# Nanobody replacements against a polymerase beta nucleotidyltransferase domain-containing protein

The starting design is a 116-residue nanobody (VHH) set against a mostly helical surface of a polymerase beta nucleotidyltransferase domain-containing protein, or possibly one domain of it. All structures and effects on binding here are a model's estimates, and none is measured.

Target sequence: MINENEKQIIITWAKKFNVRELFVFGSSLEKGSDANDIDLAVRGISPGDFFDFQGKLLRFLSKPVDVINLANKSGFTEAIEKNGVKIYEHTA

Starting nanobody: EVQLVESGGGLVQAGGSLRLSCAASGSTISNGILGWYRQAPGKQRVVVASILPDDDTFYSNSVKGRFTISRDNAKNTVYLQMNSLKPEDTAVYYCWLDTPDNELYWGQGTQVTVSS

Co-folded model of the target and the binder:
């Protein structure tokens, strides 16, 4: 499970890069465990901005971060959208 | 050359207050994201507070309600007001600036020591 400090960092950079939606998934959702990795999925970010976003997270977070771009639909990305927890959504 | 210079650190008794300043040169802070992190000996860096261009702020739970980040764009300076200080707040405090062009700059740090 990600802690509140990690969540605040993630939301800061999601706002910076104007990410439309951001989900936490995988072991990062498990109660009572310190996940070794932070697993995130994002929608609404360009490929270039995606690399910069990852870079900021790696710089400011103390754990490895895996970020999935939801640009292409698949069974995997659909499962993330259904089972993940949305922690950020851009308000229009 | 962009430079960030922290000041305002020092030794203070528990329950006391300090105000850290971070003056930027070589870049405006107006459209940037600014923040503070701290690092105590033998511990990981912890982001303490950040402030976005629209003045939205974020705080770690350990400092929420006690610390306030602010900025003065006219003076090109970001501040961290630290109240109700505890010994566990003892650390080197660093400011950082992320520019609209995604360039990240760091200060040299200022020591804060809180005695019981």
């Amino acid at each position: 499970m990600i802690n509140e400090n990690e969540k605040q960092i993630i939301i800061t950079w999601a706002k910076k890069f104007n990410v439309r939606e951001l989900f936490v998934f995988g072991s990062s959702l498990e109660k009572g465990s310190d996940a070794n990795d932070i697993d995130l999925a994002v929608r609404g970010i360009s490929p270039g901005d995606f690399f910069d976003f990852q870079g900021k997270l790696l710089r400011f977070l103390s754990k490895p971060v895996d970020v999935i771009n939801l640009a292409n639909k698949s069974g995997f990305t659909e499962a993330i959208e259904k089972n993940g927890v949305k922690i950020y959504e851009h308000t229009a | 050359e962009v430079q960030l210079v922290e000041s305002g650190g020092g030794l203070v008794q528990a329950g006391g207050s300090l105000r850290l300043s971070c003056a930027a040169s070589g870049s405006t802070i107006s459209n940037g994201i600014l923040g503070w992190y701290r690092q105590a000996p033998g511990k990981q860096r912890v982001v303490v507070a950040s402030i976005l261009p629209d003045d939205d702020t974020f705080y770690s739970n350990s400092v929420k309600g006690r610390f306030t980040i602010s900025r003065d764009n006219a003076k090109n300076t970001v501040y961290l007001q630290m109240n109700s200080l505890k010994p566990e707040d003892t650390a080197v405090y660093y400011c950082w600036l992320d520019t609209p062009d995604n360039e990240l700059y760091w200060g040299q740090g200022t020591q804060v020591t809180v005695s019981s």

Numbering runs sequentially along each chain, with no antibody scheme. The nanobody's CDR1 touches target Lys16 through Ile33, while CDR2 lies along target Gln8, Ile11 and Lys15. CDR3 and framework Trp106 cover target Trp13, Phe17 and Phe60 and the charged residues around them. Each mutant is built on, and compared with, the best design so far.

## p.Asp56Thr and p.Phe58Gln

Predicted affinity is lower with these two CDR2 replacements. Asp56 forms a salt bridge with target Lys15, which neutral threonine only grazes. Phe58 rests against target Gln8, Ile11 and Lys15, whereas glutamine hydrogen-bonds to target Thr12. One new bond seems poor compensation for a charge pair and a broad ring contact.

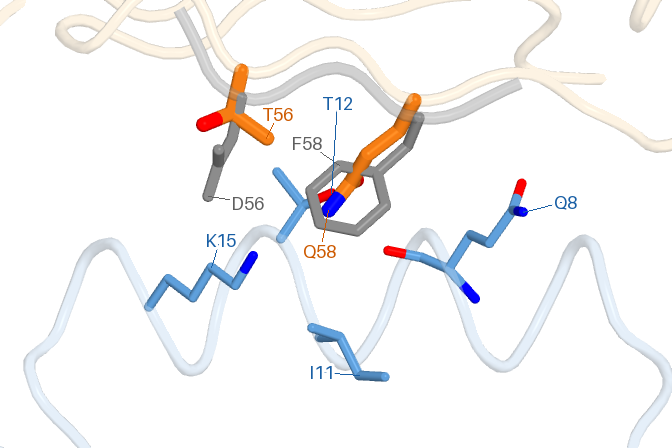
The replacements p.Asp56Thr and p.Phe58Gln beside target Gln8, Ile11, Thr12 and Lys15, with old side chains gray, new ones orange and target residues blue. In every panel, a dashed line is a polar contact in that particular model; the description keeps to bonds found in a majority of the models.

## p.Asn31Thr and p.Asp101Ser

Computed binding stays about level, and the pair is not kept. Neither position, in CDR1 and CDR3 respectively, holds a lasting contact before or after. Elsewhere, nanobody Asp54 gains a salt bridge to target Lys15 and Ile33 reaches target Trp13, while Phe58 lets go of that lysine.

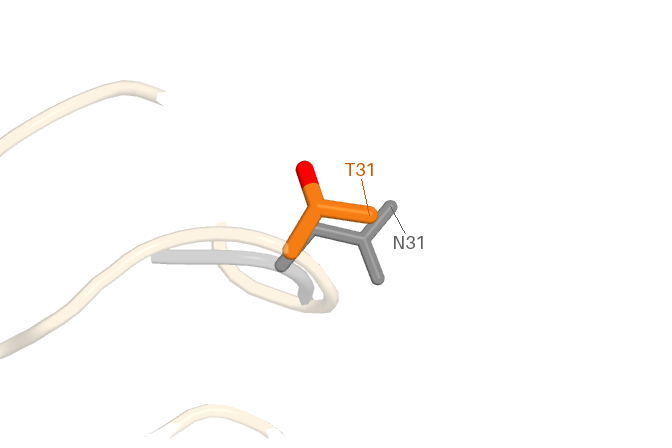
The replacement p.Asn31Thr, with no target residue near enough to draw.

## p.Asn31Thr and p.Ile33Leu

This CDR1 mutant has higher predicted affinity and becomes the best design so far. Ile33 touches only target Lys16, but leucine, branching farther from the backbone, also reaches target Thr12 and Trp13. Thr31 makes no steady contact and accompanied no gain in the previous mutant, so leucine is the likelier cause. Nanobody Val47 and Leu52 also add contacts with target Phe60 and Lys16 respectively, while Tyr59 loses a backbone hydrogen bond to target Gln8.

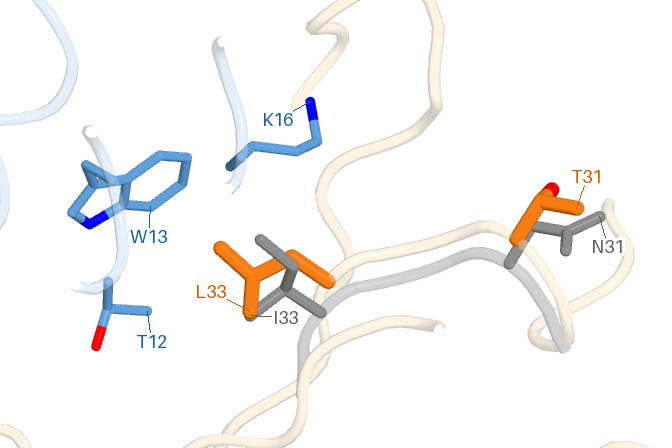
The replacements p.Ile33Leu and p.Asn31Thr with target Thr12, Trp13 and Lys16.

## p.Ser50His and p.Trp96Tyr

Predicted affinity is essentially unchanged, so the best design so far stands. In CDR2, histidine packs against and hydrogen-bonds to target Thr12, which Ser50 only brushes. In CDR3, the smaller tyrosine keeps Trp96's contact with target Phe60 but loses target Trp13. Nanobody Leu33 also slips off target Thr12, and the gains and losses may cancel.

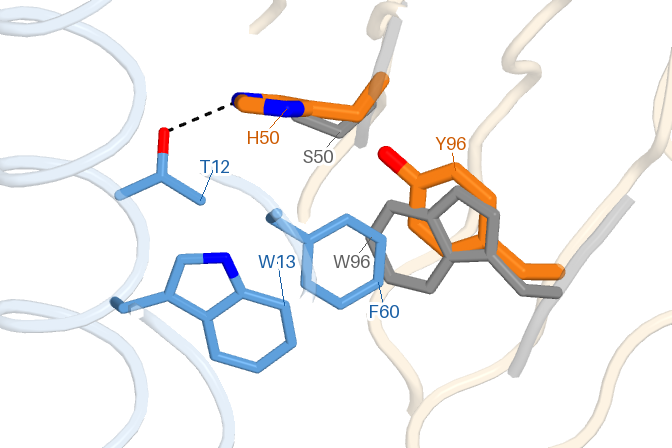
The replacements p.Ser50His and p.Trp96Tyr with target Thr12, Trp13 and Phe60.

## p.Asp98Tyr and p.Thr99Trp

Computed binding goes down sharply, and the model cannot place this CDR3 mutant reliably. Asp98 normally forms salt bridges with target Lys16 and Lys56, and Thr99 makes a backbone hydrogen bond to the same Lys16. Two large rings remove the negative charge and may crowd the loop.

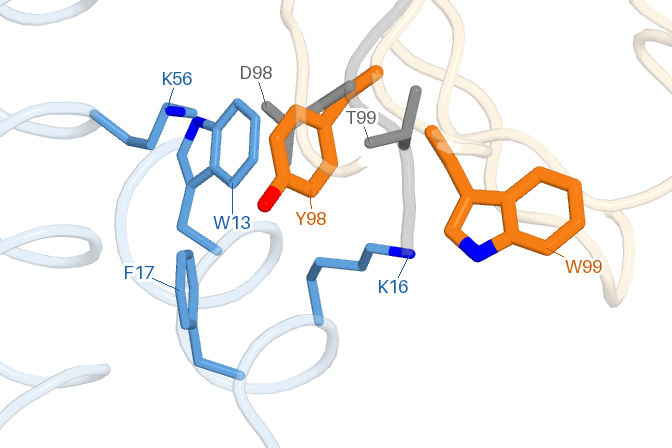
The replacements p.Asp98Tyr and p.Thr99Trp with target Trp13, Lys16, Phe17 and Lys56.

## p.Ile29Val and p.Tyr59Ala

Here computed binding goes up, and both replacements are carried forward. Each shrinks a side chain, one in CDR1 and one in CDR2, yet neither position steadily touches the target before or after. The contacts do not explain the gain.

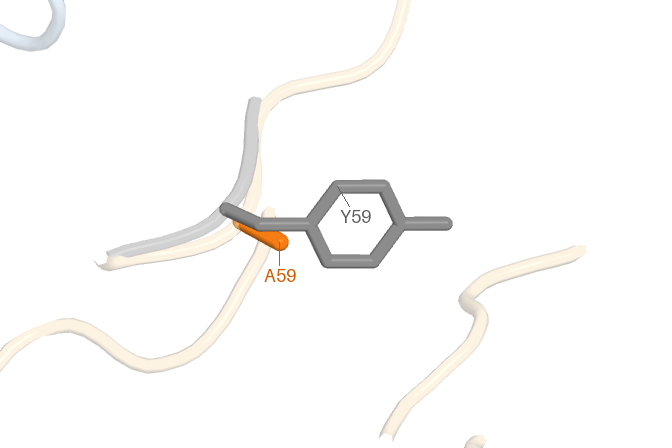
The replacement p.Tyr59Ala, with no target residue close enough to show.

## p.Phe58Tyr and p.Trp96Val

Predicted affinity is far lower, and no dependable binding arrangement emerges. In the best design so far, Phe58 lies against target Gln8 and Ile9, and Trp96 spans target Trp13 and Phe60. Valine probably leaves a gap where tyrosine at 96 could still offer a ring, though the hydroxyl added at 58 may contribute too.

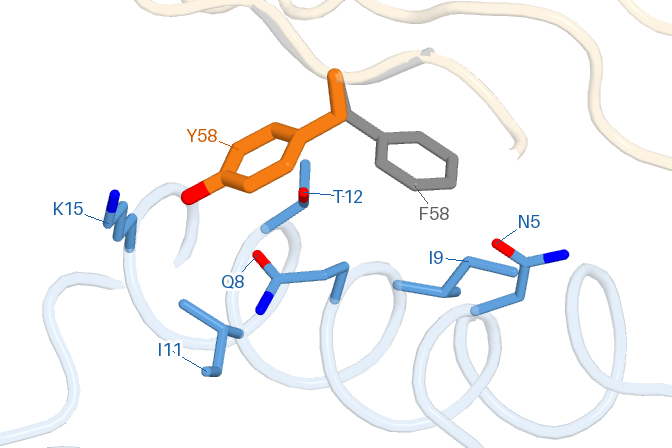
The replacement p.Phe58Tyr, overlaid on the earlier design's pose, with target Asn5, Gln8, Ile9, Ile11, Thr12 and Lys15.

## p.Asp98Tyr and p.Leu104Tyr

A large fall in computed binding follows, with the nanobody's placement uncertain. Tyrosine again removes Asp98's salt bridges to the two target lysines. The second ring may be too bulky for the spot where CDR3 Leu104 meets target Lys56 and Phe60.

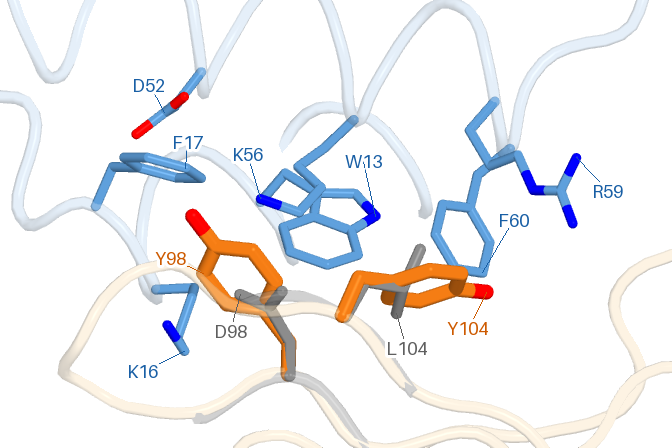
The replacements p.Asp98Tyr and p.Leu104Tyr, overlaid on the earlier design's pose, with target Trp13, Lys16, Phe17, Asp52, Lys56, Arg59 and Phe60.

## p.Asp56Ala and p.Leu104Thr

This pair gives much lower predicted affinity. Alanine abandons Asp56's salt bridge to target Lys15. Thr104 still touches target Phe60 and hydrogen-bonds to target Lys56, but offers less nonpolar surface than leucine. Both mutants lacking Asp56 lose ground, which suggests its charge helps, although neither tests it alone.

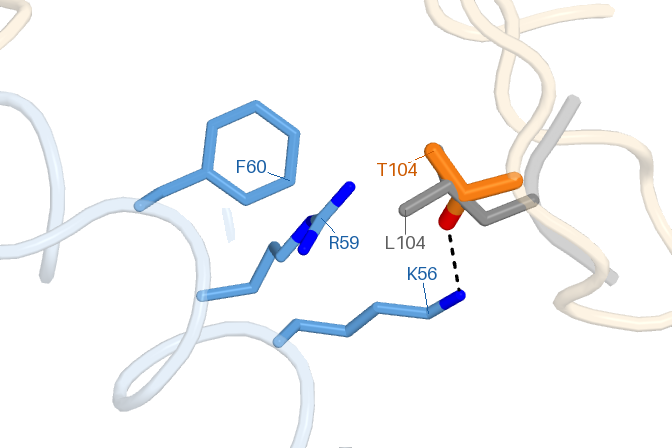
The replacement p.Leu104Thr with target Lys56, Arg59 and Phe60.

## p.Thr99Leu and p.Asn102Tyr

Computed binding drops steeply, and the model settles on no convincing complex. In CDR3, Thr99 and Asn102 both hydrogen-bond to target Lys16. Asn102 also rests on target Phe17 and makes a backbone hydrogen bond with target Lys56. Larger, more hydrophobic side chains plausibly disturb this compact polar network.

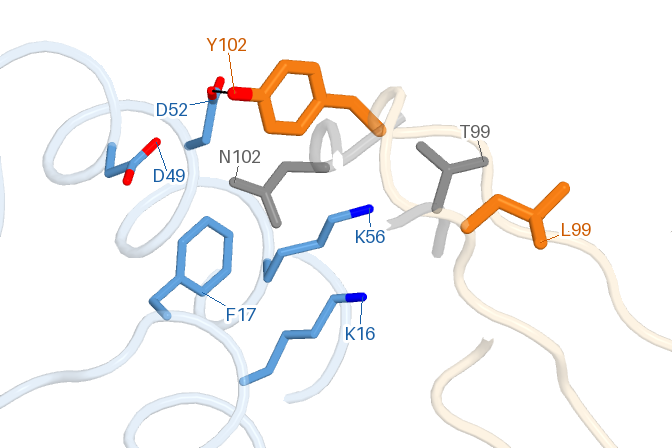
The replacements p.Thr99Leu and p.Asn102Tyr with target Lys16, Phe17, Asp49, Asp52 and Lys56.

## p.Leu52Pro and p.Phe58Ile

The predicted affinity of this CDR2 mutant is far lower. Leu52 covers target Thr12, Lys15 and Lys16, and proline holds none of them. Ile58 trades phenylalanine's contacts with target Gln8 and Ile9 for target Ile11, Thr12 and Lys15. New framework contacts with target Asn5 and Ser62 suggest that the nanobody shifts.

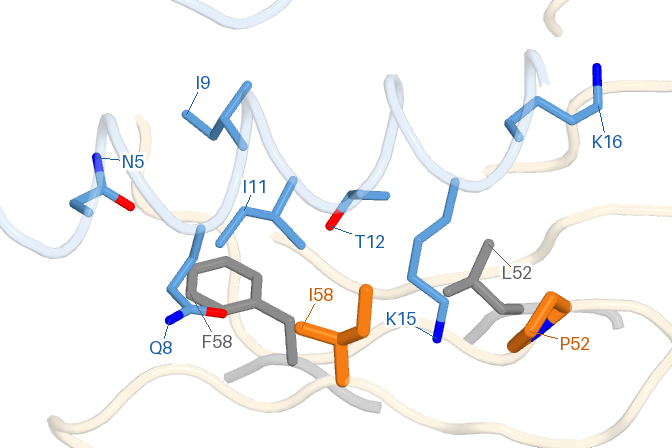
The replacements p.Leu52Pro and p.Phe58Ile with target Asn5, Gln8, Ile9, Ile11, Thr12, Lys15 and Lys16.

## p.Leu33Ile and p.Leu52Phe

Computed binding goes down by a wide margin. Back as isoleucine, position 33 loses target Thr12 and Trp13 and keeps only Lys16. Phe52 retains leucine's contacts with target Thr12 and Lys15 but misses Lys16. Nanobody Val47 also leaves target Phe60, so the ring may be nudging the two surfaces out of register.

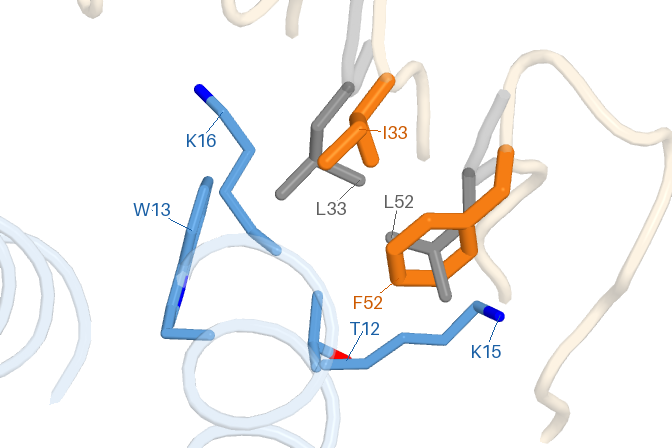
The replacements p.Leu33Ile and p.Leu52Phe with target Thr12, Trp13, Lys15 and Lys16.

## p.Leu52Tyr and p.Phe58Tyr

With two tyrosines in CDR2, predicted affinity is much lower. Tyr52, like phenylalanine there, reaches target Thr12 and Lys15 but not Lys16. Tyr58 keeps target Gln8 and loses Ile9. Val47 again parts from target Phe60, this time with Leu33 in place, consistent with a ring fitting poorly at 52.

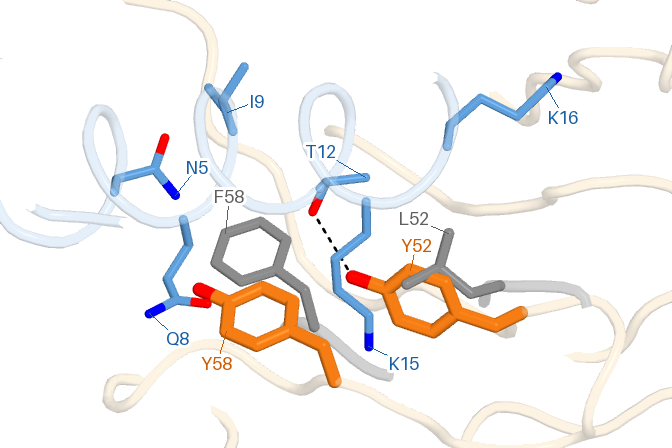
The replacements p.Leu52Tyr and p.Phe58Tyr with target Asn5, Gln8, Ile9, Thr12, Lys15 and Lys16.

## p.Asn102Tyr and p.Leu104Arg

Computed binding falls heavily, leaving no trustworthy pose. Tyrosine removes the Asn102 amide, which suits hydrogen bonding to target Lys16. Arginine replaces Leu104's nonpolar contact with target Phe60 by a positive charge near target Lys56 and Arg59, where repulsion is likely.

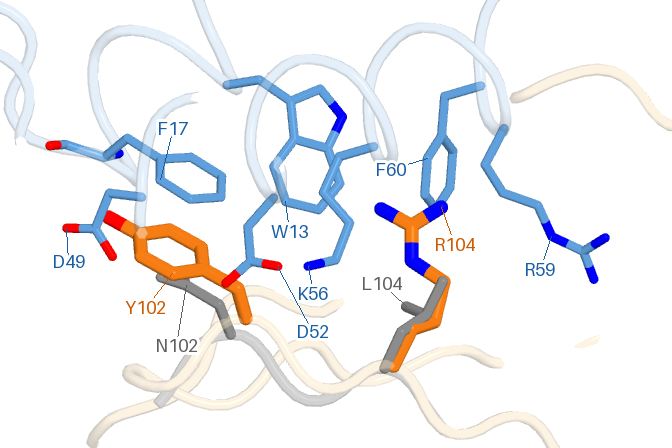
The replacements p.Asn102Tyr and p.Leu104Arg, overlaid on the earlier design's pose, with target Trp13, Phe17, Asp49, Asp52, Lys56, Arg59 and Phe60.

## p.Gly32Ser and p.Leu34Val

Predicted affinity is higher, making this mutant the best design so far. Neither CDR1 position has a stable target contact in either form, so the contacts offer no explanation. The two flank Leu33 and might help position it, since serine is less flexible than glycine and valine favors an extended backbone.

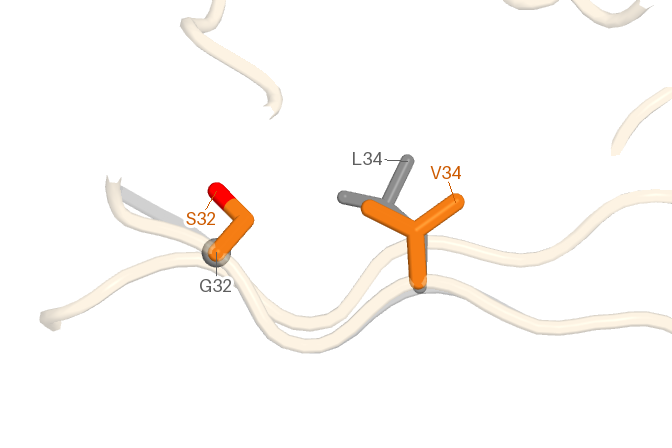
The replacements p.Gly32Ser and p.Leu34Val, with no target residue in drawing range.

## p.Leu52Ile and p.Asp98Glu

Computed binding goes down markedly, and the docking becomes uncertain. Isoleucine moves the branch of the side chain that covers target Thr12, Lys15 and Lys16. Glutamate keeps Asp98's charge but extends it by one carbon, perhaps too far to bridge target Lys16 and Lys56. Shape seems to matter at one or both sites.

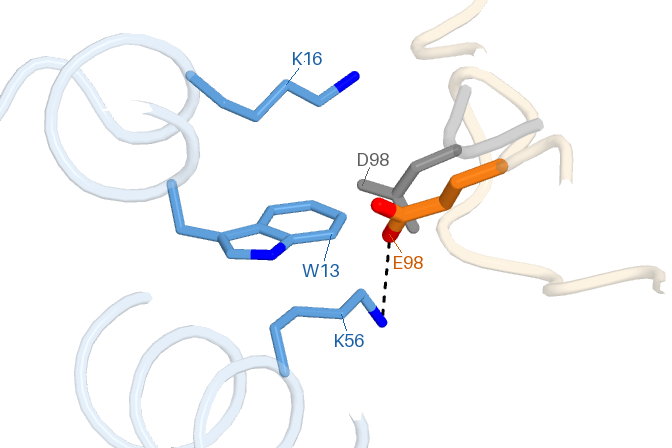
The replacement p.Asp98Glu with target Trp13, Lys16 and Lys56.

## p.Leu33Met and p.Pro100Tyr

Predicted affinity is lower for this mutant, which is not kept. Methionine touches the same target Thr12, Trp13 and Lys16 as leucine, and CDR3 position 100 only skims target Lys16 either way. The contacts leave the loss unexplained, though giving up proline's rigidity or adding methionine's flexibility could play a part.

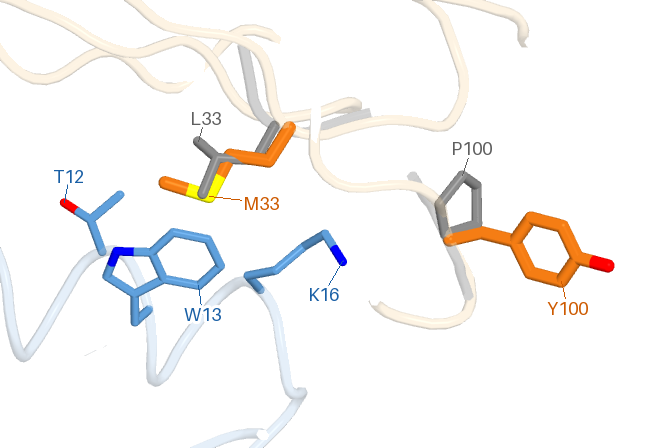
The replacements p.Leu33Met and p.Pro100Tyr with target Thr12, Trp13 and Lys16.

## The overall best design

The best design carries p.Ile29Val, p.Asn31Thr, p.Gly32Ser, p.Ile33Leu, p.Leu34Val and p.Tyr59Ala. Its predicted affinity is far higher than the starting design's, and its interface is modelled with confidence. Of the six new residues, only Leu33 steadily touches the target.

Final nanobody: EVQLVESGGGLVQAGGSLRLSCAASGSTVSTSLVGWYRQAPGKQRVVVASILPDDDTFASNSVKGRFTISRDNAKNTVYLQMNSLKPEDTAVYYCWLDTPDNELYWGQGTQVTVSS

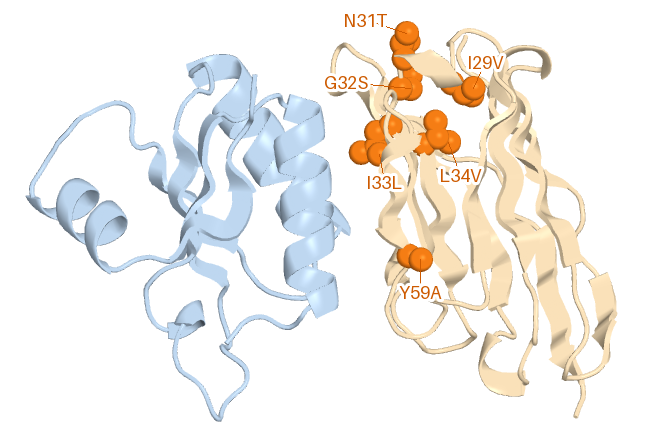
The whole final complex, with the target pale blue, the nanobody pale orange and side chains that differ from the start as orange spheres.

## What the target wants from a binder

The predictions favor closely fitted nonpolar side chains along the target's helices: Leu33 against target Thr12, Trp13 and Lys16, Leu52 against target Thr12, Lys15 and Lys16, and Phe58 against target Gln8 and Ile9. Target Phe60 is covered by the nanobody's Val47, Leu104, Trp106 and Trp96, with a ring apparently needed at 96.

The target's lysines appear to want short acidic or polar partners: Asp98 between target Lys16 and Lys56, Asp56 at target Lys15, and Asn102 and the Thr99 backbone at target Lys16.

The predictions argue against removing those aspartates, putting bulky rings at 52, 98, 99, 102 or 104, or adding positive charge at 104. Even conservative swaps can accompany large losses, whereas modest changes just off the interface, mostly in CDR1, can raise computed binding. Because every mutant carries two replacements, these preferences for single positions remain inferences.